The target is a plasmid stabilization protein from Verrucomicrobiota.

Target sequence: MKLVFQREALEEYRDAAAHIAESSAQNSQLFIQRVEAAIAYVLQHPDSNIRGRHGTLRRKVHRQSHWLVYRRLPSDPETIEIIAIAHERRGEEYWEARFRPMEPPATPLK

Starting nanobody binder, numbered sequentially along the chain: QVQLQESGGGLVQAGGSLRLSCAASGGGYVPLVMGWFRQAPGKEREFVAASRLIPSSTYYADSVRGRFTISRDNAKNTVYLEMNSLKPEDTAVYYCAATIVLTRRVYLESAYDFWGQGTQVTVSS

Predicted starting complex, target first:
Amino acid sequence: MKLVFQREALEEYRDAAAHIAESSAQNSQLFIQRVEAAIAYVLQHPDSNIRGRHGTLRRKVHRQSHWLVYRRLPSDPETIEIIAIAHERRGEEYWEARFRPMEPPATPLK
Amino acid sequence: QVQLQESGGGLVQAGGSLRLSCAASGGGYVPLVMGWFRQAPGKEREFVAASRLIPSSTYYADSVRGRFTISRDNAKNTVYLEMNSLKPEDTAVYYCAATIVLTRRVYLESAYDFWGQGTQVTVSS
Repeated sequence: MKLVFQREALEEYRDAAAHIAESSAQNSQLFIQRVEAAIAYVLQHPDSNIRGRHGTLRRKVHRQSHWLVYRRLPSDPETIEIIAIAHERRGEEYWEARFRPMEPPATPLK
Repeated sequence: QVQLQESGGGLVQAGGSLRLSCAASGGGYVPLVMGWFRQAPGKEREFVAASRLIPSSTYYADSVRGRFTISRDNAKNTVYLEMNSLKPEDTAVYYCAATIVLTRRVYLESAYDFWGQGTQVTVSS
């Protein structure tokens, strides 16, 4: 499985880690490790997680207040698109604006 | 589409240091791997270093390990190559490369979708 990461998803992931680090660098590192573990699981088991709106799936980040929201790209189902690292208190609608036409990876050495 | 802009090249005496920068802009997806390749006159382009974002990892060619340090400022989508203890053999055009696709094949040119124009590094004896 290939993985791509939407800019907005990476931004909110970094913001969450930075926010946690304000009170505990150790907890921020645990958050990062647990998000990475959730991503690794999704890459190995892309269809085994909770289905959501608009053909997305979600996986709870272990012992964290966040969901990993992703989909298999319709244009390339071998690619997982990370749409959000969503705090559980946010509504599901906020990441729905992130469904955009896929920019396929360019062929190397164009 | 992601665009890459290198800077920081130049002329330096052997034993000196340089810091290269590569800023990524554009595109809706984040470059998950950013790295550096180099090409000396008459040689094939070779891997120098890469920064993989997830999981966070750094990779070095054996010829630069211990002398070069790659780092990344994620807020600026910028990768840096700090080059110390430079040798005449390090003289080359240095190219920034990036991919939005997560890969373990960071040493291969074919893993990278986007390339900068290159910056010249010249190390005099």

All structures and effects on binding described here are computed predictions, not laboratory measurements.

Step 1 makes Val101Ile in the binder's CDR3, where valine rests against target Lys2. With this mutation in place, the binder is predicted to match its parent, the starting design. Isoleucine keeps the same contact, so its extra carbon apparently adds little, and it is not adopted.

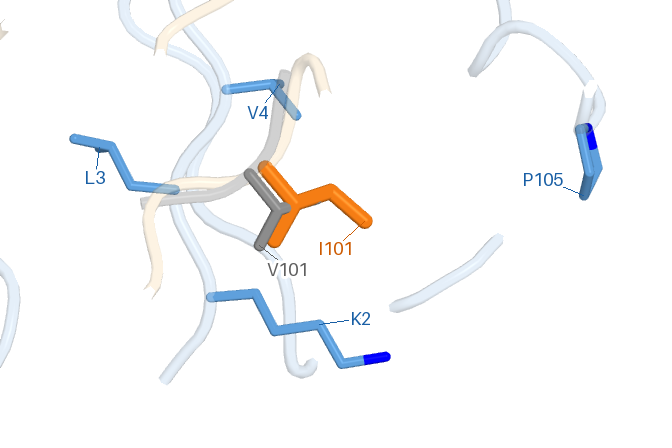
Val101Ile near target Lys2 and Val4, with the old side chain gray, the new one orange and target residues blue. In every panel, a dashed line is a polar contact in that particular model; only those that persist from model to model count as bonds in the text.

Step 2 changes the binder by Gly28Arg in CDR1 and Asp113Ser in CDR3. Gly28 shares a backbone hydrogen bond with target Arg7, and Asp113 grazes target Thr107. What follows for predicted binding is enhancement, and both mutations are kept. Arg28 retains the backbone bond, forms a salt bridge with target Glu81 and hydrogen-bonds to the backbone of target Arg98, while Ser113 has no stable contact. The new bonds plausibly outweigh repulsion from nearby target Arg71, although the two mutations are not separated.

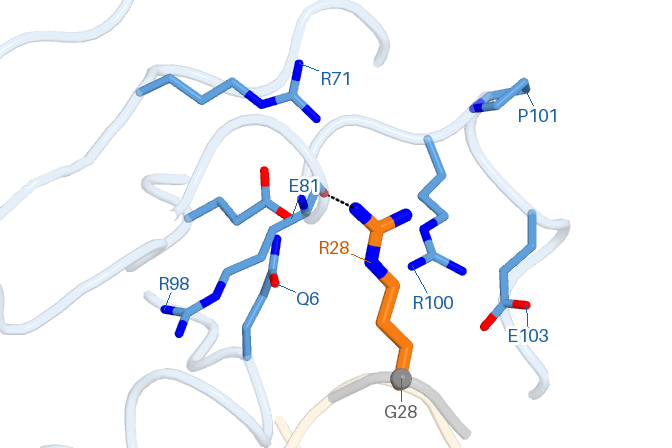
Gly28Arg among target Arg71, Glu81 and Arg98.

Step 3 pairs Val30Thr with Val101Ile. Val30 bonds backbone to backbone with target Phe5 and lies against target Arg7 and Leu10; Val101 meets target Lys2. The pair can be regarded as a predicted upgrade to binding and joins the parent. Only the packing against Arg7 disappears. Since Val101Ile alone was neutral, the more polar Thr30 may contribute, but the contacts do not explain the gain.

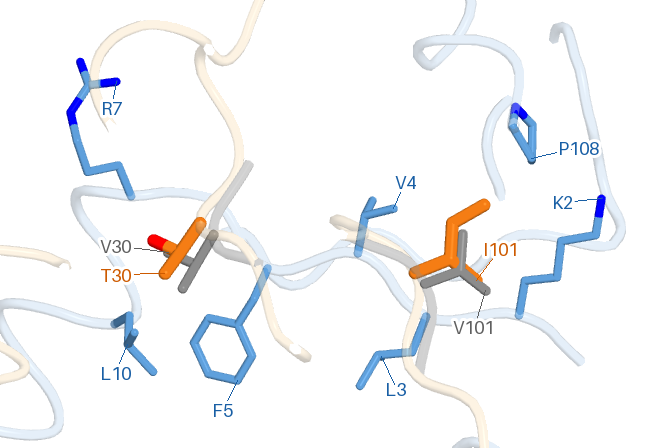
Val30Thr and Val101Ile with target Lys2, Phe5, Arg7 and Leu10.

Step 4 assesses Arg52Gln, at a CDR2 position without lasting target contact. Modelled binding is weaker than the parent's, so arginine stays. Glutamine is equally unengaged, while binder Leu53 and Ile54 gain packing against target Leu10 and Tyr13, respectively, leaving the loss unexplained.

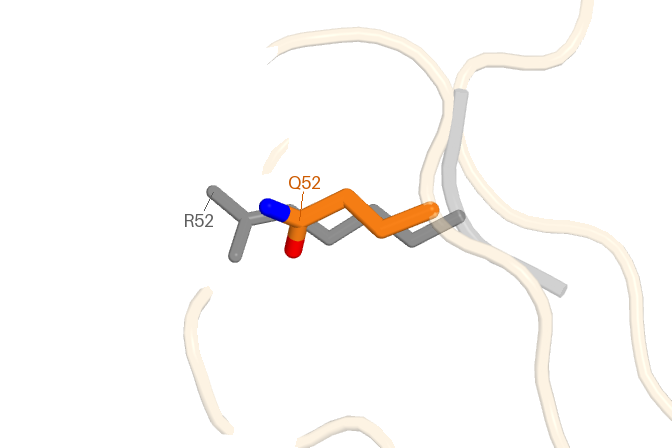
Arg52Gln, with no target residue close enough to draw.

Step 5 combines Ile100Val and Ala111Val in CDR3. Ile100 sits against target Val4, and Ala111 has no regular partner on the target. If both go ahead, the parent is expected to be outperformed, so they are carried forward. Val100 only brushes target Leu3 and Val4, Val111 remains unengaged, and binder Leu32 loses its packing with target Leu3. These sparser contacts offer no clear reason for the improvement.

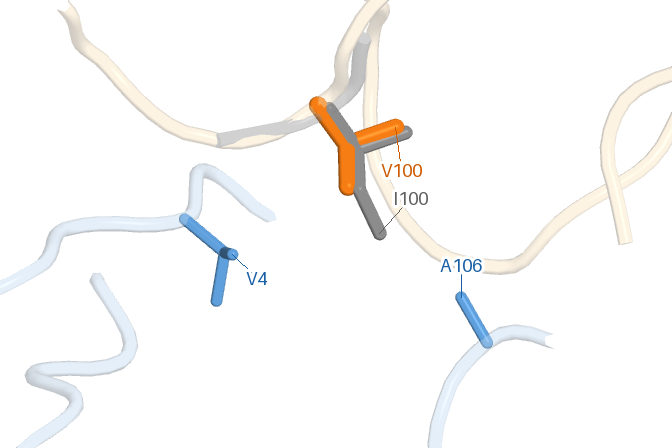
Ile100Val beside target Val4 and Ala106.

Step 6 introduces Val100Thr, where valine lightly touches target Leu3 and Val4. With it applied, predicted binding is maintained, and the parent stands. The similarly shaped threonine makes the same faint contacts, suggesting that this peripheral site tolerates a hydroxyl.

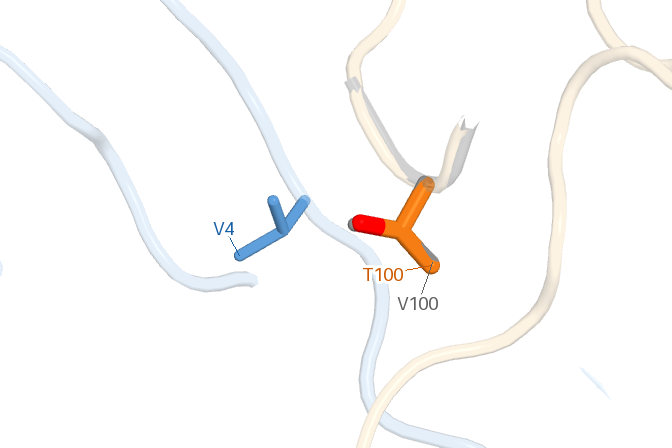
Val100Thr beside target Val4.

Step 7 makes Leu53Phe in CDR2, where leucine skims target Leu10 and Arg14. With phenylalanine in place, the binder is predicted to underperform the parent by a wide margin, and leucine is retained. The ring presses against target Leu10 and Tyr13, and binder Leu32 and Ile54 also gain packing. Its bulk may shift the fit against this target helix, but the contacts alone do not account for the loss.

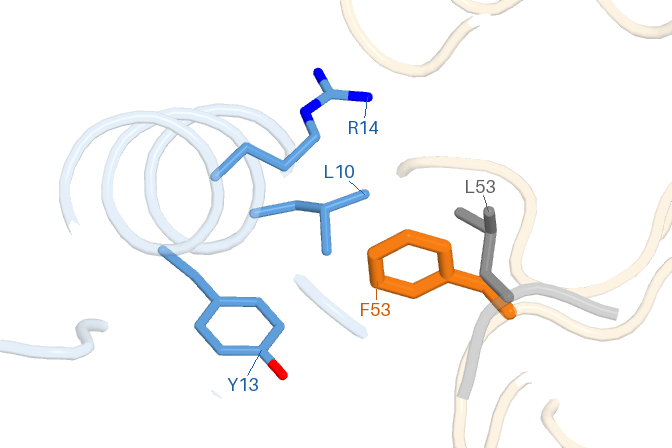
Leu53Phe with target Leu10, Tyr13 and Arg14.

Step 8 alters the binder by Arg28Asn and Val100Thr. Arg28 bonds to target Arg7, Glu81 and Arg98 and, in this parent, leans on target Arg100; binder Val100 grazes target Leu3 and Val4. The computed consequence is severe impairment, and neither is kept. Asn28 holds the Arg7 bond and engages target Glu103, while Thr100 behaves like valine. Since Val100Thr alone was neutral, losing arginine's salt bridge and reach probably contributes.

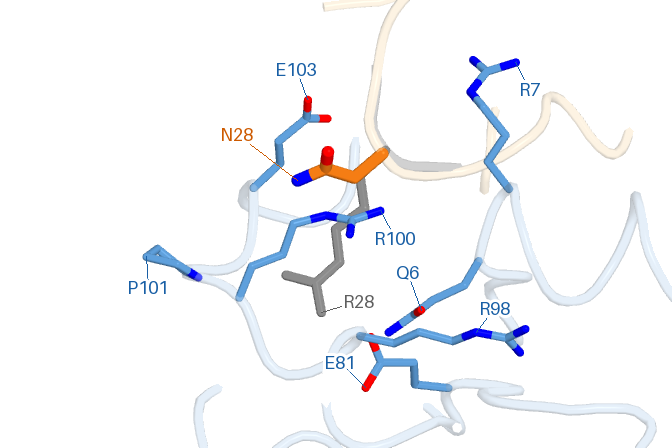
Arg28Asn among target Arg7, Glu81, Arg98 and Glu103.

Step 9 joins Arg28Met, replacing the partner of target Glu81, with Ile54Val, shortening a side chain that rests on target Phe5. The pair amounts to a predicted downgrade and is set aside. Met28 makes only glancing contacts, whereas Val54 meets target Phe5 and Tyr13, and binder Pro55 reaches target Glu36. Methionine offers length without charge, a possible cause, though either mutation could be responsible.

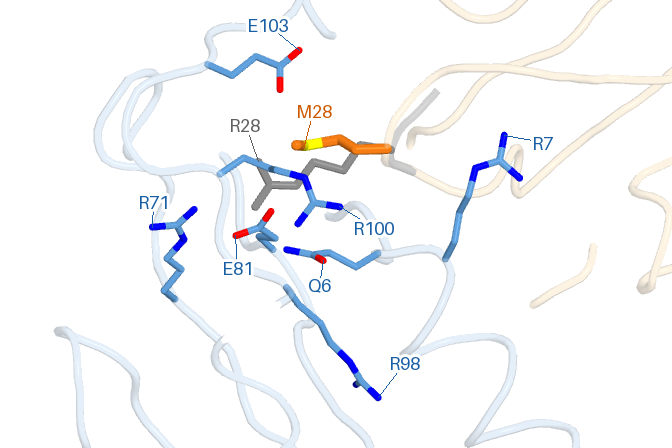
Arg28Met among target Arg7, Glu81 and Arg100.

Step 10 examines Gly26Asn with Tyr29Gln in CDR1. Gly26 just reaches target Arg7, while Tyr29 lies across target Val4, Phe5, Gln6 and Glu81 and hydrogen-bonds to that glutamate. Predicted binding is far weaker than that of the parent, which stays. The variant cannot be placed reliably on the target, so its contacts are unknown. Removing the ring is a plausible cause, but so is losing glycine's flexibility.

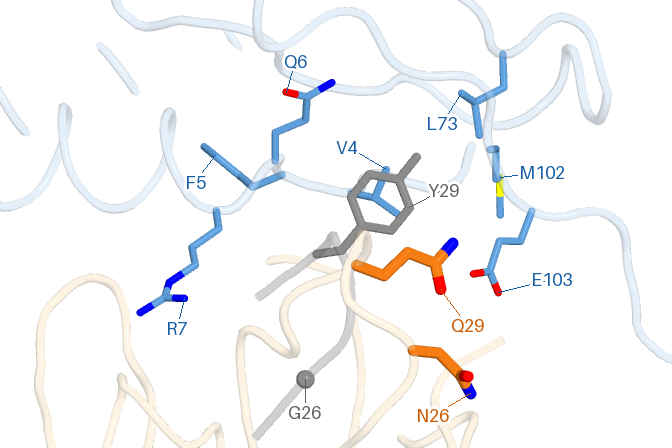
Tyr29Gln and Gly26Asn near target Val4, Phe5, Gln6 and Arg7.

Step 11 makes Tyr29Ile alone, replacing the same ring over target Val4 to Gln6. If it goes ahead, the parent is expected to be much the better binder, so tyrosine remains. Again no trustworthy bound arrangement emerges. Hydrophobicity alone seemingly cannot replace a flat ring bearing a hydrogen-bond donor.

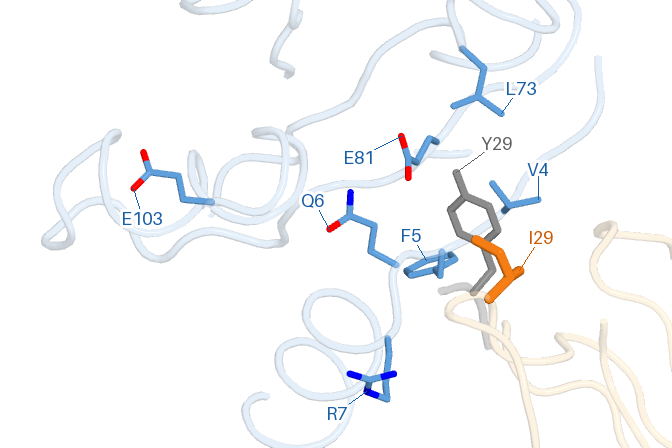
Tyr29Ile near target Val4, Gln6 and Glu81.

Step 12 couples Arg28Ser with the reversion Thr30Val. Arg28 bridges to target Glu81, and Thr30 contacts target Phe5 and Leu10. With both applied, modelled binding is reduced, and the parent is unchanged. Ser28 bonds to target Arg7 and Glu103, Val30 regains packing with target Arg7, and binder Tyr29 loses its packing with target Phe5. The missing salt bridge may matter, but the reversion could share the cost.

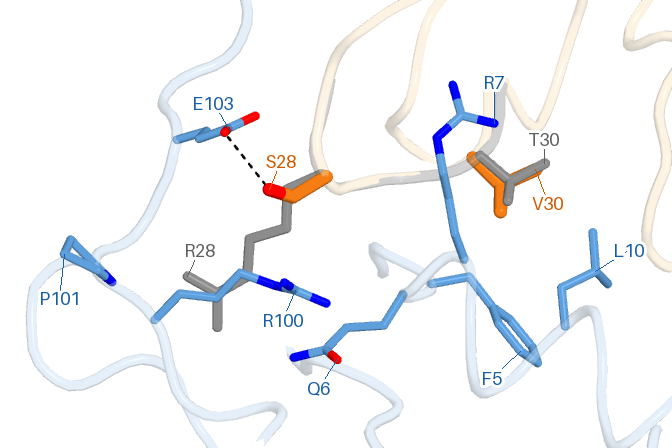
Arg28Ser and Thr30Val with target Phe5, Arg7, Leu10 and Glu103.

Step 13 makes Ile54Gly, at the CDR2 contact with target Phe5. With glycine in place, the binder falls far short of the parent in predicted binding and is discarded. Gly54 merely brushes target Glu36; in the binder framework, Asn74 bonds to target Arg14 and Arg72 approaches that same positive charge. Lost hydrophobic packing and a looser loop are likely reasons.

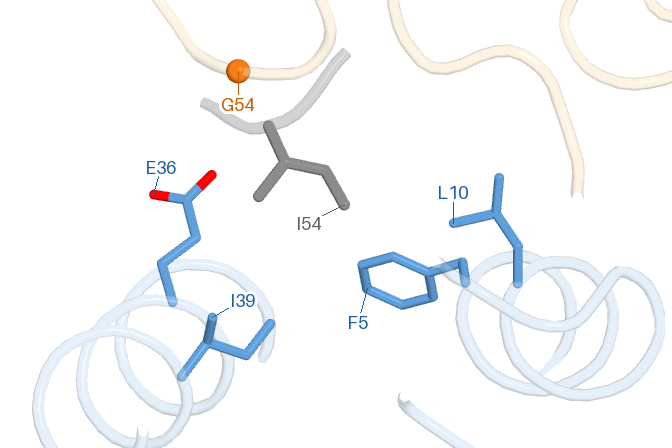
Ile54Gly with target Phe5, Glu36 and Ile39.

Step 14 changes the binder by Arg28Ser and Val100Arg, at the salt bridge to target Glu81 and the light contact with target Leu3 and Val4. What follows is a large predicted impairment, and both are dropped. No dependable complex is obtained. A long, charged side chain may fit poorly beside these nonpolar target residues, compounding the loss of Arg28, but neither effect is isolated.

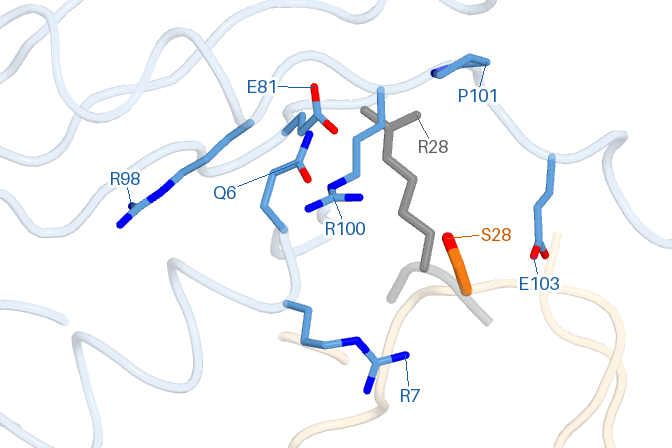
Arg28Ser near target Arg7, Glu81 and Arg98.

Step 15 combines Tyr29Asn and Ile54Phe. Both original residues touch target Phe5, and Tyr29 also covers target Val4, Gln6 and Glu81. The combination counts as a computed downgrade to binding and is not retained. Asn29 hydrogen-bonds to target Glu81 and the Phe5 backbone but packs only against target Val4 and Phe5. Phe54 spreads over target Phe5, Leu10, Tyr13 and Ile39. This wider coverage may fail to offset the missing tyrosine, or may itself be unfavorable.

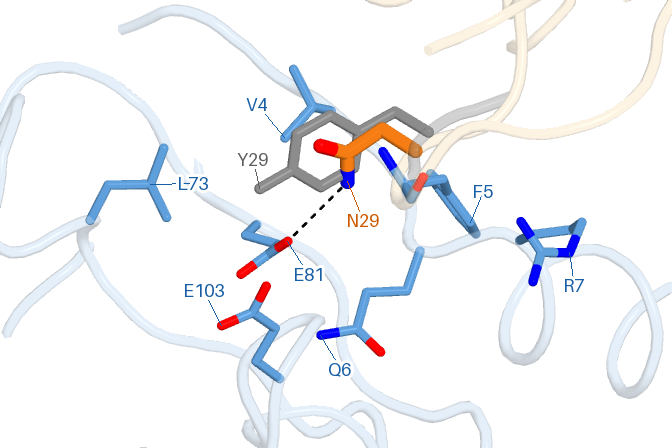
Tyr29Asn with target Val4, Phe5 and Glu81.

Step 16 assesses Gly27Asp with Leu53Met. The Gly27 backbone bonds to target Arg7, and Leu53 skims target Leu10 and Arg14. Predicted binding is weaker than the parent's, so neither advances. Asp27 preserves the bond but lies near target Glu103, Met53 settles against target Leu10, and binder Tyr29 loses packing with target Phe5. Repulsion between the carboxylates is plausible, although methionine may also contribute.

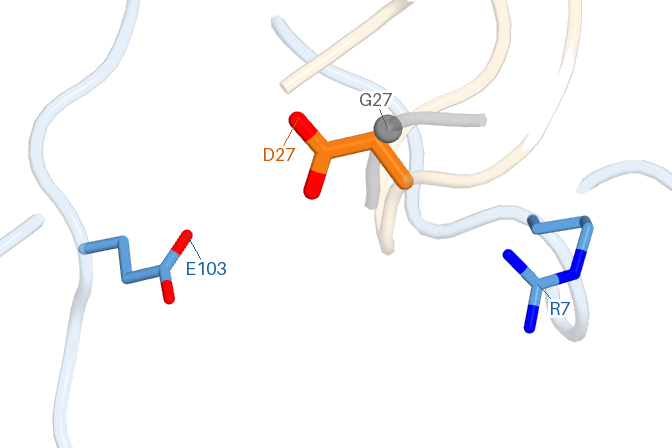
Gly27Asp near target Arg7 and Glu103.

Step 17 makes Arg28Asn alone, where arginine engages target Arg7, Glu81, Arg98 and Arg100. If this mutation goes ahead, the parent is predicted to be the better binder, and it is retained. Asn28 keeps only the backbone bond to target Arg7, supporting a role for arginine's charge and length. The loss is smaller than in step 8, so Val100Thr may be less harmless once Arg28 is gone.

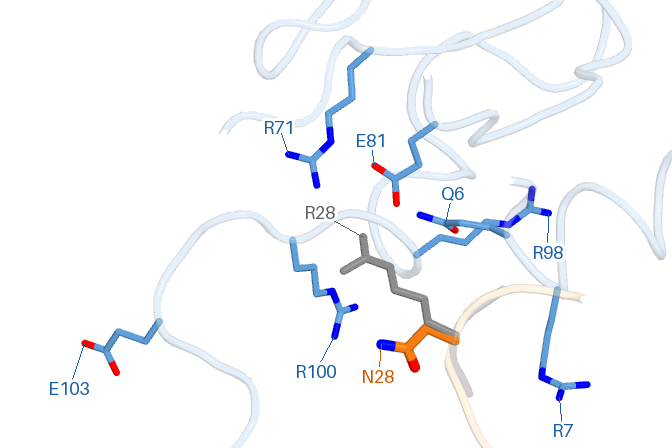
Arg28Asn with target Arg7, Glu81, Arg98 and Arg100.

Step 18 introduces Ile101Tyr, where isoleucine packs only against target Lys2. With it applied, predicted binding is enhanced, and the mutation is kept. Tyr101 retains that contact, adds target Val4, Pro105 and Pro108, and hydrogen-bonds to the backbone of target Ala106. Binder Tyr29 also gains target Pro105. The ring and hydroxyl apparently link the target's first strand to its C-terminal loop, a span beyond valine or isoleucine.

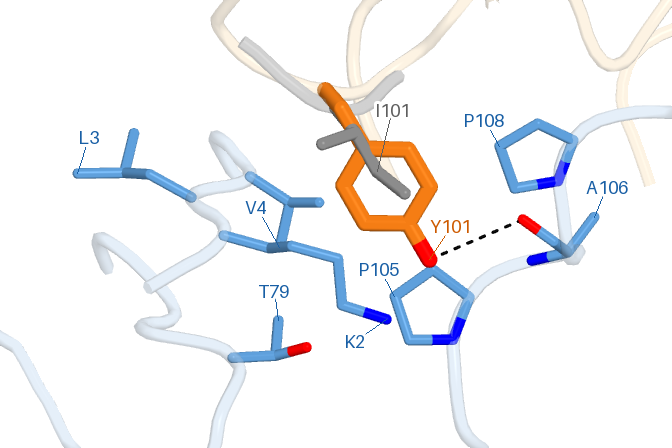
Ile101Tyr among target Lys2, Val4, Pro105, Ala106 and Pro108.

The best design carries Gly28Arg, Val30Thr, Ile100Val, Val101Tyr, Ala111Val and Asp113Ser. It is predicted to bind far better than the starting nanobody, with a confidently modelled interface.

Final sequence: QVQLQESGGGLVQAGGSLRLSCAASGGRYTPLVMGWFRQAPGKEREFVAASRLIPSSTYYADSVRGRFTISRDNAKNTVYLEMNSLKPEDTAVYYCAATVYLTRRVYLESVYSFWGQGTQVTVSS

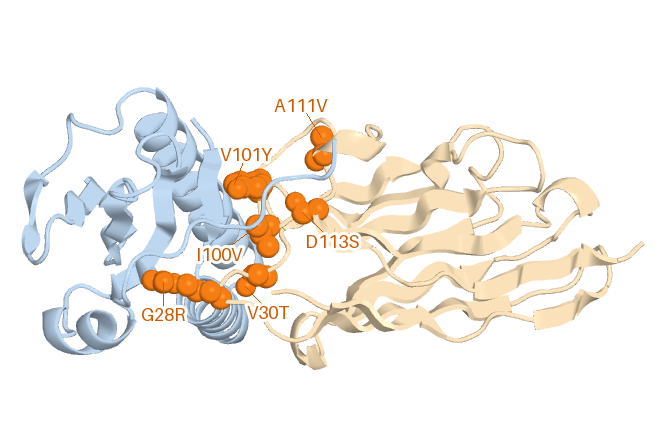
The whole final complex, with the target pale blue, the binder pale orange and side chains that differ from the start as orange spheres.

The predictions favor a binder whose residues 28, 30 and 102 form backbone hydrogen bonds with target Arg7, Phe5 and Leu3, respectively. Around these bonds they prefer arginine at binder position 28 to pair with target Glu81, tyrosine at 29 to cover the target strand, and tyrosine at 101 to reach the proline-rich loop. A hydrophobic residue such as isoleucine at binder position 54 suits target Phe5. Valine or threonine serves at 100, while Thr30 is supported only in combination with another mutation.

They argue against replacing binder Arg28 or Tyr29, stripping the side chain from 54, and placing phenylalanine at 53 or glutamine at 52. More tentatively, they disfavor arginine at binder position 100 and negative charge near target Glu103.